The site on this putative archaeal kinase posed a problem of mixed chemistry. Its helices and strands presented a largely nonpolar surface, bordered by acidic and basic side chains. A nanobody had to cover the oily part while leaving those charges either paired or open to water.

Target sequence: MNLLVTGTPGVGKTKVAKELSKILGLTWINEKDFALKNKIGSFNEDNELEIPVDQLEKKANSFLKNKKNIIFEGHVFCETKLKVDLVIVLKVSPEELESRLLSRNYSLVKVMDNVFCEGIDYCLKHAKKKFSKKKIIVINSDNDYRITVANCLVEIENKGCLEVKKGKKGLQMVLKPVFK

Starting nanobody, numbered sequentially rather than by an antibody scheme: QVQLVESGGGSVQAGGSLRLSCAASGQTSSINQVGWFRQAPGKEREGVAALYVSVQYAYYADSVKGRFTVSLDNAKNTVYLQMNSLKPEDTALYYCAAQTKDGGFTISEDDYDYWGQGTQVTVSA

Predicted structure:
Amino acid sequence: MNLLVTGTPGVGKTKVAKELSKILGLTWINEKDFALKNKIGSFNEDNELEIPVDQLEKKANSFLKNKKNIIFEGHVFCETKLKVDLVIVLKVSPEELESRLLSRNYSLVKVMDNVFCEGIDYCLKHAKKKFSKKKIIVINSDNDYRITVANCLVEIENKGCLEVKKGKKGLQMVLKPVFK
Amino acid sequence: QVQLVESGGGSVQAGGSLRLSCAASGQTSSINQVGWFRQAPGKEREGVAALYVSVQYAYYADSVKGRFTVSLDNAKNTVYLQMNSLKPEDTALYYCAAQTKDGGFTISEDDYDYWGQGTQVTVSA
């Protein structure tokens, strides 16, 4: 079973995806690192990596063939038909996103662009076009990332995609796909 | 180093409730999971419940799900096991344990570094 964590830059994708990967025993793969490793995209005048959606989709889907326990994380992925079993879209109020991006020393233009994208639900709207409704989990991430991770786990469990199994002398939480 | 002290054990009638406490001290920031284990007379020790501390996510063995609840009081560094609708088969010595190493959601005795001394729970018919 494979996951995607997506959303506007600044919503906390990386911290949430890393913690979920640790909890669920998944291999975390960052979108930018994946694109660079596969020679996808080019740097613009602001030294930001511009990742072509079609190339990212093809390479990531080829990578996912015959693989399990992968969690991809990135904002461009919301525009791809990535072959994953669940998609977690993180949302943050535009006001909170503005505060976070300013504290990260983003330029005012970059802050306003990302706040605008979040205010119009850019990532969520694209995810709804690219992924089946039953695969999508929408989580508010205004609070501490630990609360966000807990809410992710609750919603994964509500979709019937978590089970507790008896492993070697103990209990093991594992992902199971219930959408066929 | 982490030290764990259980309390709250005792005797109750079937259908009753008990709350166990696991007070942690020492390098408590290194704790990733707290697990509850139990050992009934003549049986092997088994995992009952666990809490992944950073996100306060709890998970349970099927035999106790819906009856037992794990919670955390960060201010007191204490994990609780609330046991409701107790049955005679819940009679056991209950241990809390701490995992300080990274790992997935497996509650194996081998993955837990530090152990309490145990508290007895007895449920009479």

All structures were predicted, and every effect on binding was a computed judgment of the interface, not a measurement.

Initially, the binder's CDR2 laid Y52 against target I23, V55 against I23, R146 and V149, Y57 against L153 and M173, and Y59 against V164, L171 and M173. Target E157 took a hydrogen bond from binder Y57 and a salt bridge from binder K65. In CDR3, F105, T106 and I107 reached target I23 and the L171–M173 strand. Each design was built on the best so far, called the reference.

## Design 1: position 108

S108→G improved predicted binding and became the reference. The CDR3 serine had only grazed target K168, K169 and G170, and glycine just brushed K169. Binder Y59 gained a hydrogen bond to the target's L171 backbone and replaced binder T106 against target Q172. Glycine's flexibility may have let its neighbours settle differently.

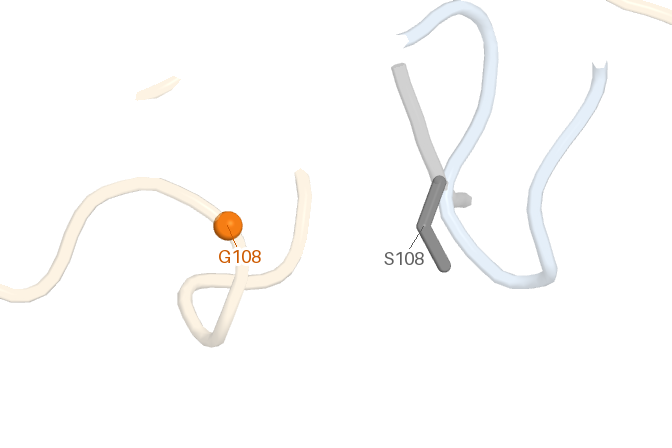
S108→G is overlaid in the new pose, old residue gray and new orange, with no target residue (blue in other close-ups) near enough to draw. In every panel, a dashed line is a polar contact in that particular model; some don't hold up in repeat predictions, and the text doesn't count them.

## Design 2: CDR3 charges

K101→R + D102→N + G108→D scored below the reference. Binder K101 and D102 had made no lasting contact, and G108 had skimmed target K169. An aspartate near that lysine might seem attractive, but the variant could not be placed reliably, so contacts offered no explanation.

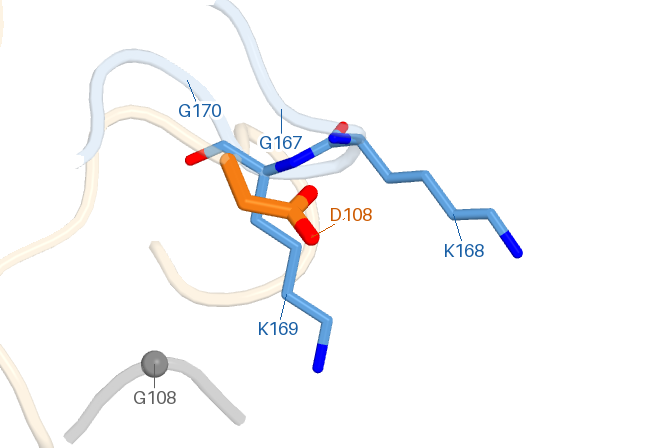
G108→D is laid onto the reference pose beside target G167, K168, K169 and G170.

## Design 3: position 54

With S54→Y, predicted binding was reduced. The small CDR2 serine had lightly touched target E19 and R146. No trustworthy pose emerged for tyrosine, whose ring may have been too bulky for this charged edge.

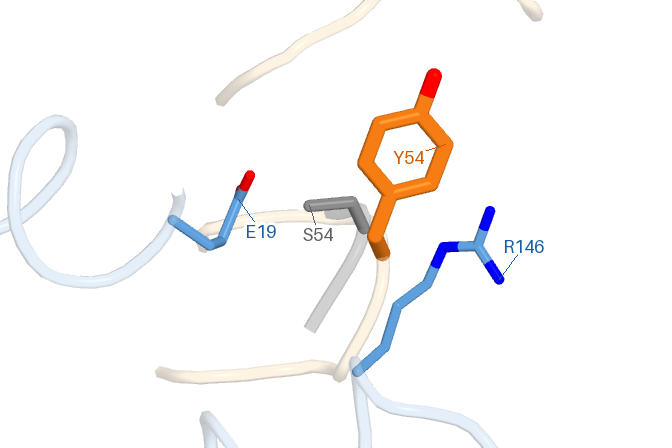
S54→Y is superimposed on the reference pose near target E19 and R146.

## Design 4: positions 54, 55 and 110

S54→N + V55→S + D110→F was far inferior by the score, and its placement was uncertain. Binder S54 and D110 had been marginal contacts, whereas V55 had nestled against target I23, R146 and V149. A hydroxyl plausibly suited that mostly hydrocarbon surface poorly, although its effect was not isolated.

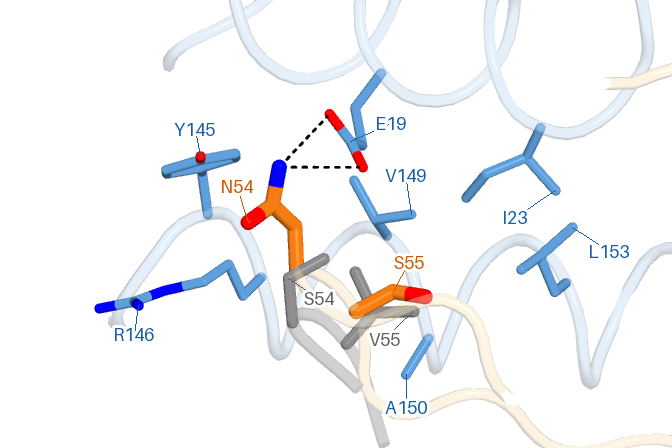
V55→S and S54→N appear with target residues including E19, I23, R146 and V149.

## Design 5: positions 57, 59 and 109

Y57→L + Y59→N + E109→M greatly reduced predicted binding. In the reference, binder Y57 had covered target L153, V154 and M173 while hydrogen bonding to E157. Binder Y59 had covered target V164 and L171–M173, and binder E109 had bonded through its backbone to target K169. No dependable pose remained, and the loss of both aromatic rings with their hydroxyls was a likely cause.

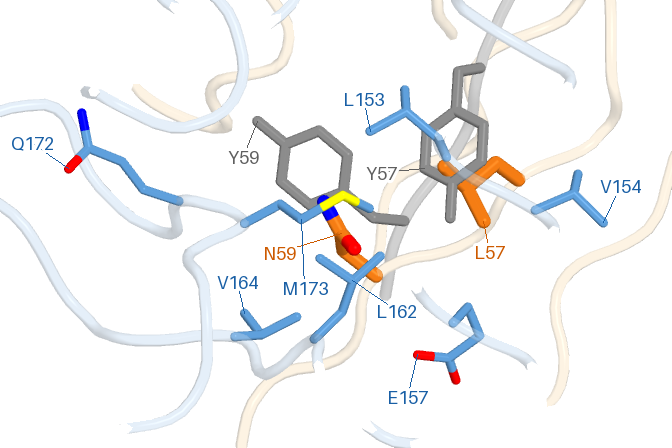
Y59→N and Y57→L are shown with target residues including L153, E157, V164 and M173.

## Design 6: positions 57, 105 and 107

Y57→L + F105→Y + I107→L scored below the reference, without a well-defined pose. Since design 1, binder F105 had merely brushed target K22, and binder I107 had lacked a steady partner. Suspicion therefore fell on leucine 57, which could not hydrogen bond to target E157, though the CDR3 mutations may have contributed.

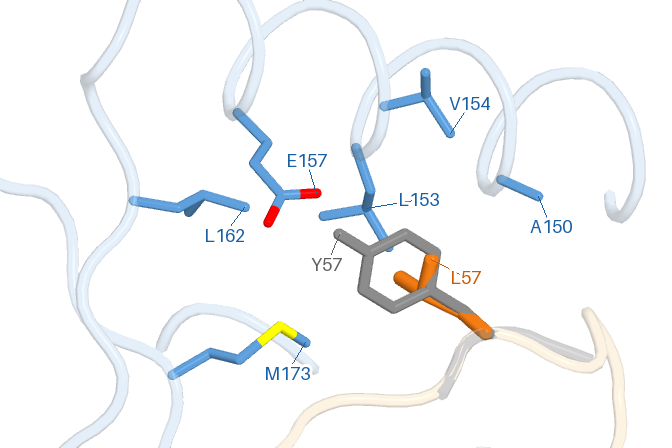
Y57→L is laid onto the reference pose among target residues including L153, V154, E157 and M173.

## Design 7: positions 52 and 111

Y52→W + D111→N left predicted binding essentially unchanged, and the reference was kept. Binder Y52 had rested on target I23 and M173. In a shifted pose, tryptophan lay against K22 and I23 and hydrogen bonded to E19. Asparagine lost the salt bridge from binder D111 to target K169, while CDR3 gained backbone hydrogen bonds to target I23, Q172 and M173. Gains and losses apparently balanced.

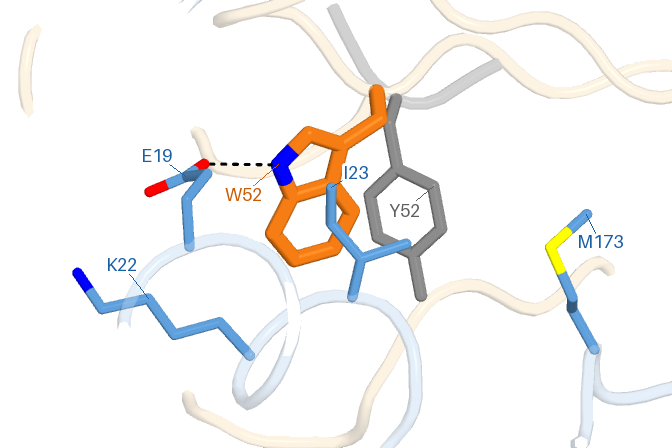
Y52→W is shown with target E19, K22, I23 and M173.

## Design 8: position 57

Y57→G scored far below the reference and gave no credible pose. This single mutation removed both the ring covering target L153, V154 and M173 and the hydroxyl bonded to E157. It marked binder Y57 as a probable anchor, although glycine may also have loosened CDR2.

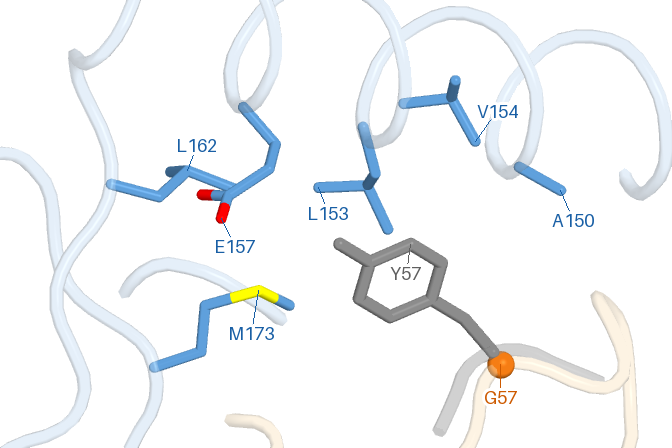
Y57→G appears with target A150, L153, V154, E157, L162 and M173.

## Design 9: positions 33 and 100

Predicted binding was sharply reduced by Q33→A + T100→V. Neither binder residue had steadily touched the target, and the variant's position was unresolved. Contacts did not explain the loss, but these polar residues may have supported the shapes of CDR1 and CDR3.

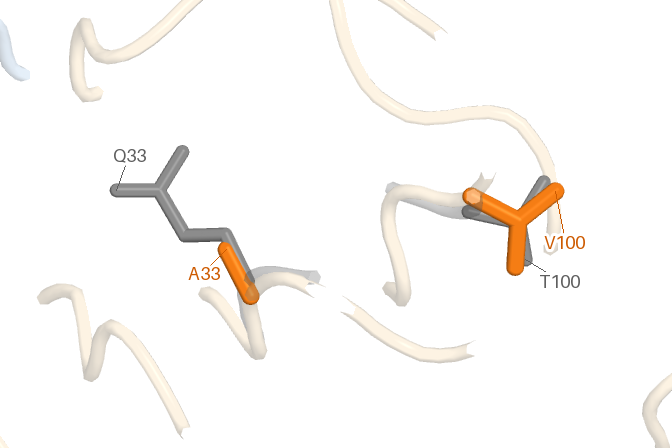
Q33→A and T100→V are overlaid on the reference pose, with no target residue close enough to draw.

## Design 10: position 109

E109→D was inferior by the score. The backbone hydrogen bond from binder E109 to target K169 gave way to a glancing contact, and binder Y52 came off target M173. Since the charge was conserved, the shorter side chain may have acted through loop geometry.

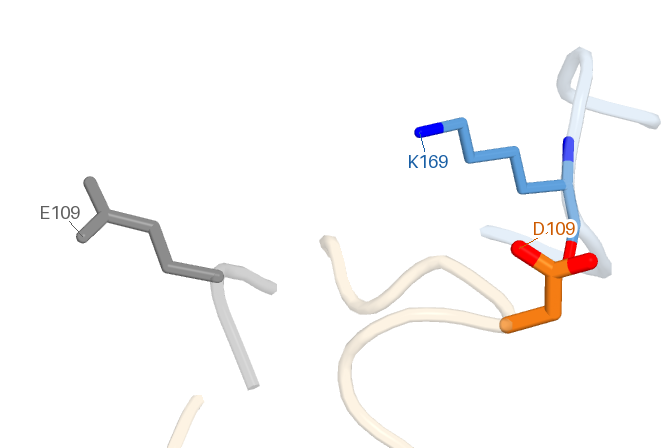
E109→D is shown beside target K169, with the old binder laid onto the new pose.

## Design 11: positions 59 and 109

Y59→W + E109→P scored above the reference and replaced it. Tryptophan kept contact with target V164 and M173 but gave up L171 and Q172, and proline lost the hydrogen bond to target K169.

The pose shifted, separating framework F37 from target G170 and framework E46 from target K166. In exchange, the backbone of binder G103 bonded to target Q172, and that of binder F105 to the backbones of target I23 and M173. This pairing may have outweighed the losses, but neither mutation could be credited alone.

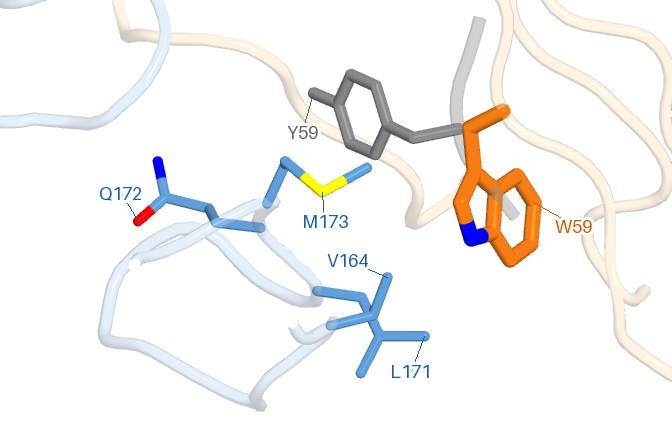
Y59→W is shown with target V164, L171, Q172 and M173.

## Design 12: positions 32 and 59

N32→Y + W59→Y reduced predicted binding. Binder position 32, previously free of the target, now leaned on its K22. The restored Y59 recovered target L171 and Q172, and the framework contacts returned as the pose moved. However, CDR3 lost backbone bonds to target Q172 and I23, and binder V55 left I23, which may have cost more than was gained.

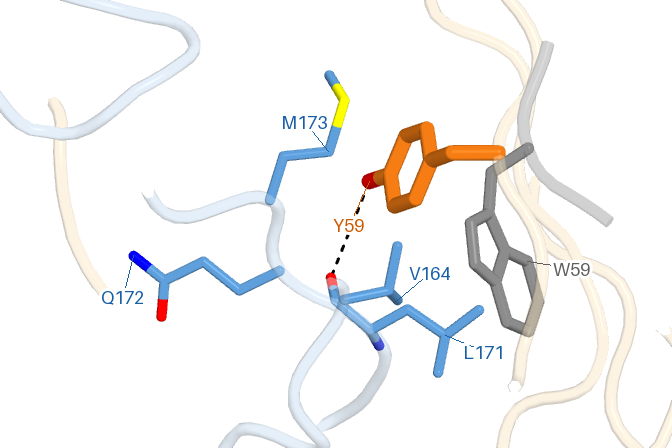
W59→Y appears beside target V164, L171, Q172 and M173.

## Design 13: positions 32 and 55

N32→Y + V55→I was far inferior by the score. Neither residue at binder position 32 held a steady contact. Isoleucine 55 kept target R146 and V149 but exchanged I23 for A150. So modest a rearrangement did not explain so large a drop.

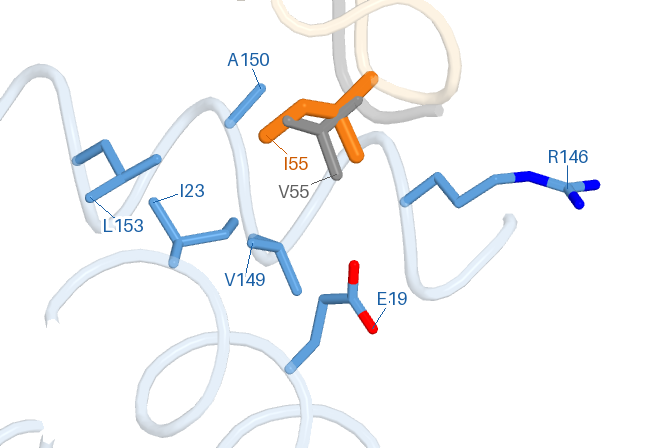
V55→I is shown with target E19, I23, R146, V149, A150 and L153.

## Design 14: positions 104, 105 and 107

G104→W + F105→I + I107→V scored far below the reference. Binder positions 105 and 107 kept their packing and their backbone bonds to target I23, M173 and L171. Where glycine had grazed target K22 and I23, tryptophan pressed on G25 and Q172, and binder G103 and T106 lost their hold on Q172. Bulk in place of a flexible glycine was a plausible but unproven cause.

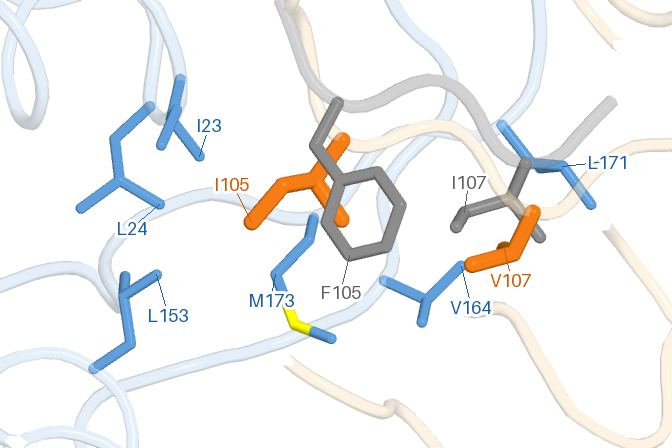
F105→I and I107→V appear with target residues including I23, V164, L171 and M173.

## Design 15: positions 55, 59 and 105

V55→I + W59→Y + F105→P was superior by the score and became the reference. Isoleucine held target R146 and V149 but not I23, while tyrosine added target L171 and Q172 to V164 and M173. Proline, which has no backbone NH, lost the hydrogen bonds and packing of binder F105 with target I23 and M173.

As the pose shifted, binder I107 released target V164 and L171, while binder F37, E46 and Y52 regained target G170, K166 and M173, respectively. Proline may have favored this framework-assisted arrangement, though its effect was not isolated.

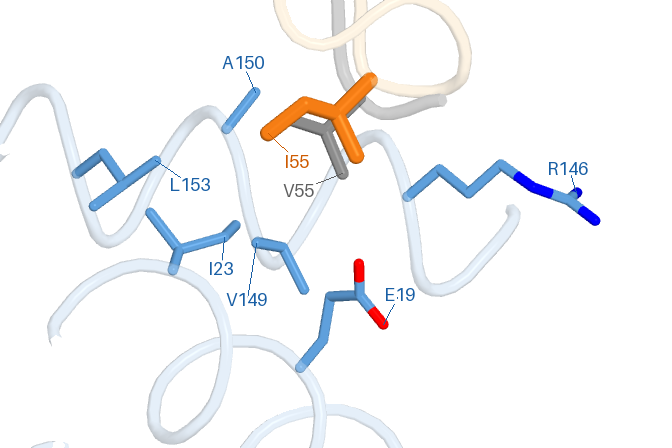
V55→I is drawn among target residues including I23, R146, V149 and A150.

## What the predictions favored

Design 15 was the best overall, carrying V55→I + F105→P + S108→G + E109→P. It scored far above the start, with a moderately confident predicted interface.

Final sequence: QVQLVESGGGSVQAGGSLRLSCAASGQTSSINQVGWFRQAPGKEREGVAALYVSIQYAYYADSVKGRFTVSLDNAKNTVYLQMNSLKPEDTALYYCAAQTKDGGPTIGPDDYDYWGQGTQVTVSA

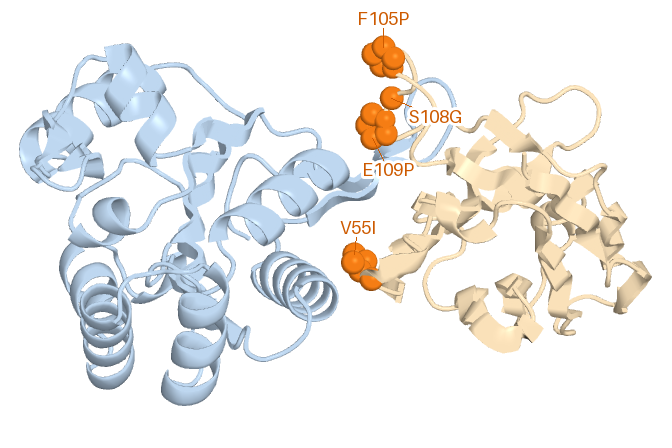
The final complex shows the target in pale blue and the binder in pale orange, with side chains that differ from the start as orange spheres.

The predictions favored an interface carried by CDR2: tyrosine at 57 to cover target L153 and M173 and bond to E157, aromatic rings at 52 and 59 over target I23 and the strands, and a branched nonpolar residue at 55 against target R146 and V149. Around this core, binder E46, K65 and D111 paired with target K166, E157 and K169, and binder F37 rested on target G170.

Glycine at binder position 108 helped on its own, whereas the two prolines and I55 succeeded only in combinations. The predictions argued against removing the ring at 57, placing tyrosine at 54 or using aspartate at 109. Less directly, they discouraged serine at 55, bulky rings at 32 or 104, and changing Q33 and T100 together.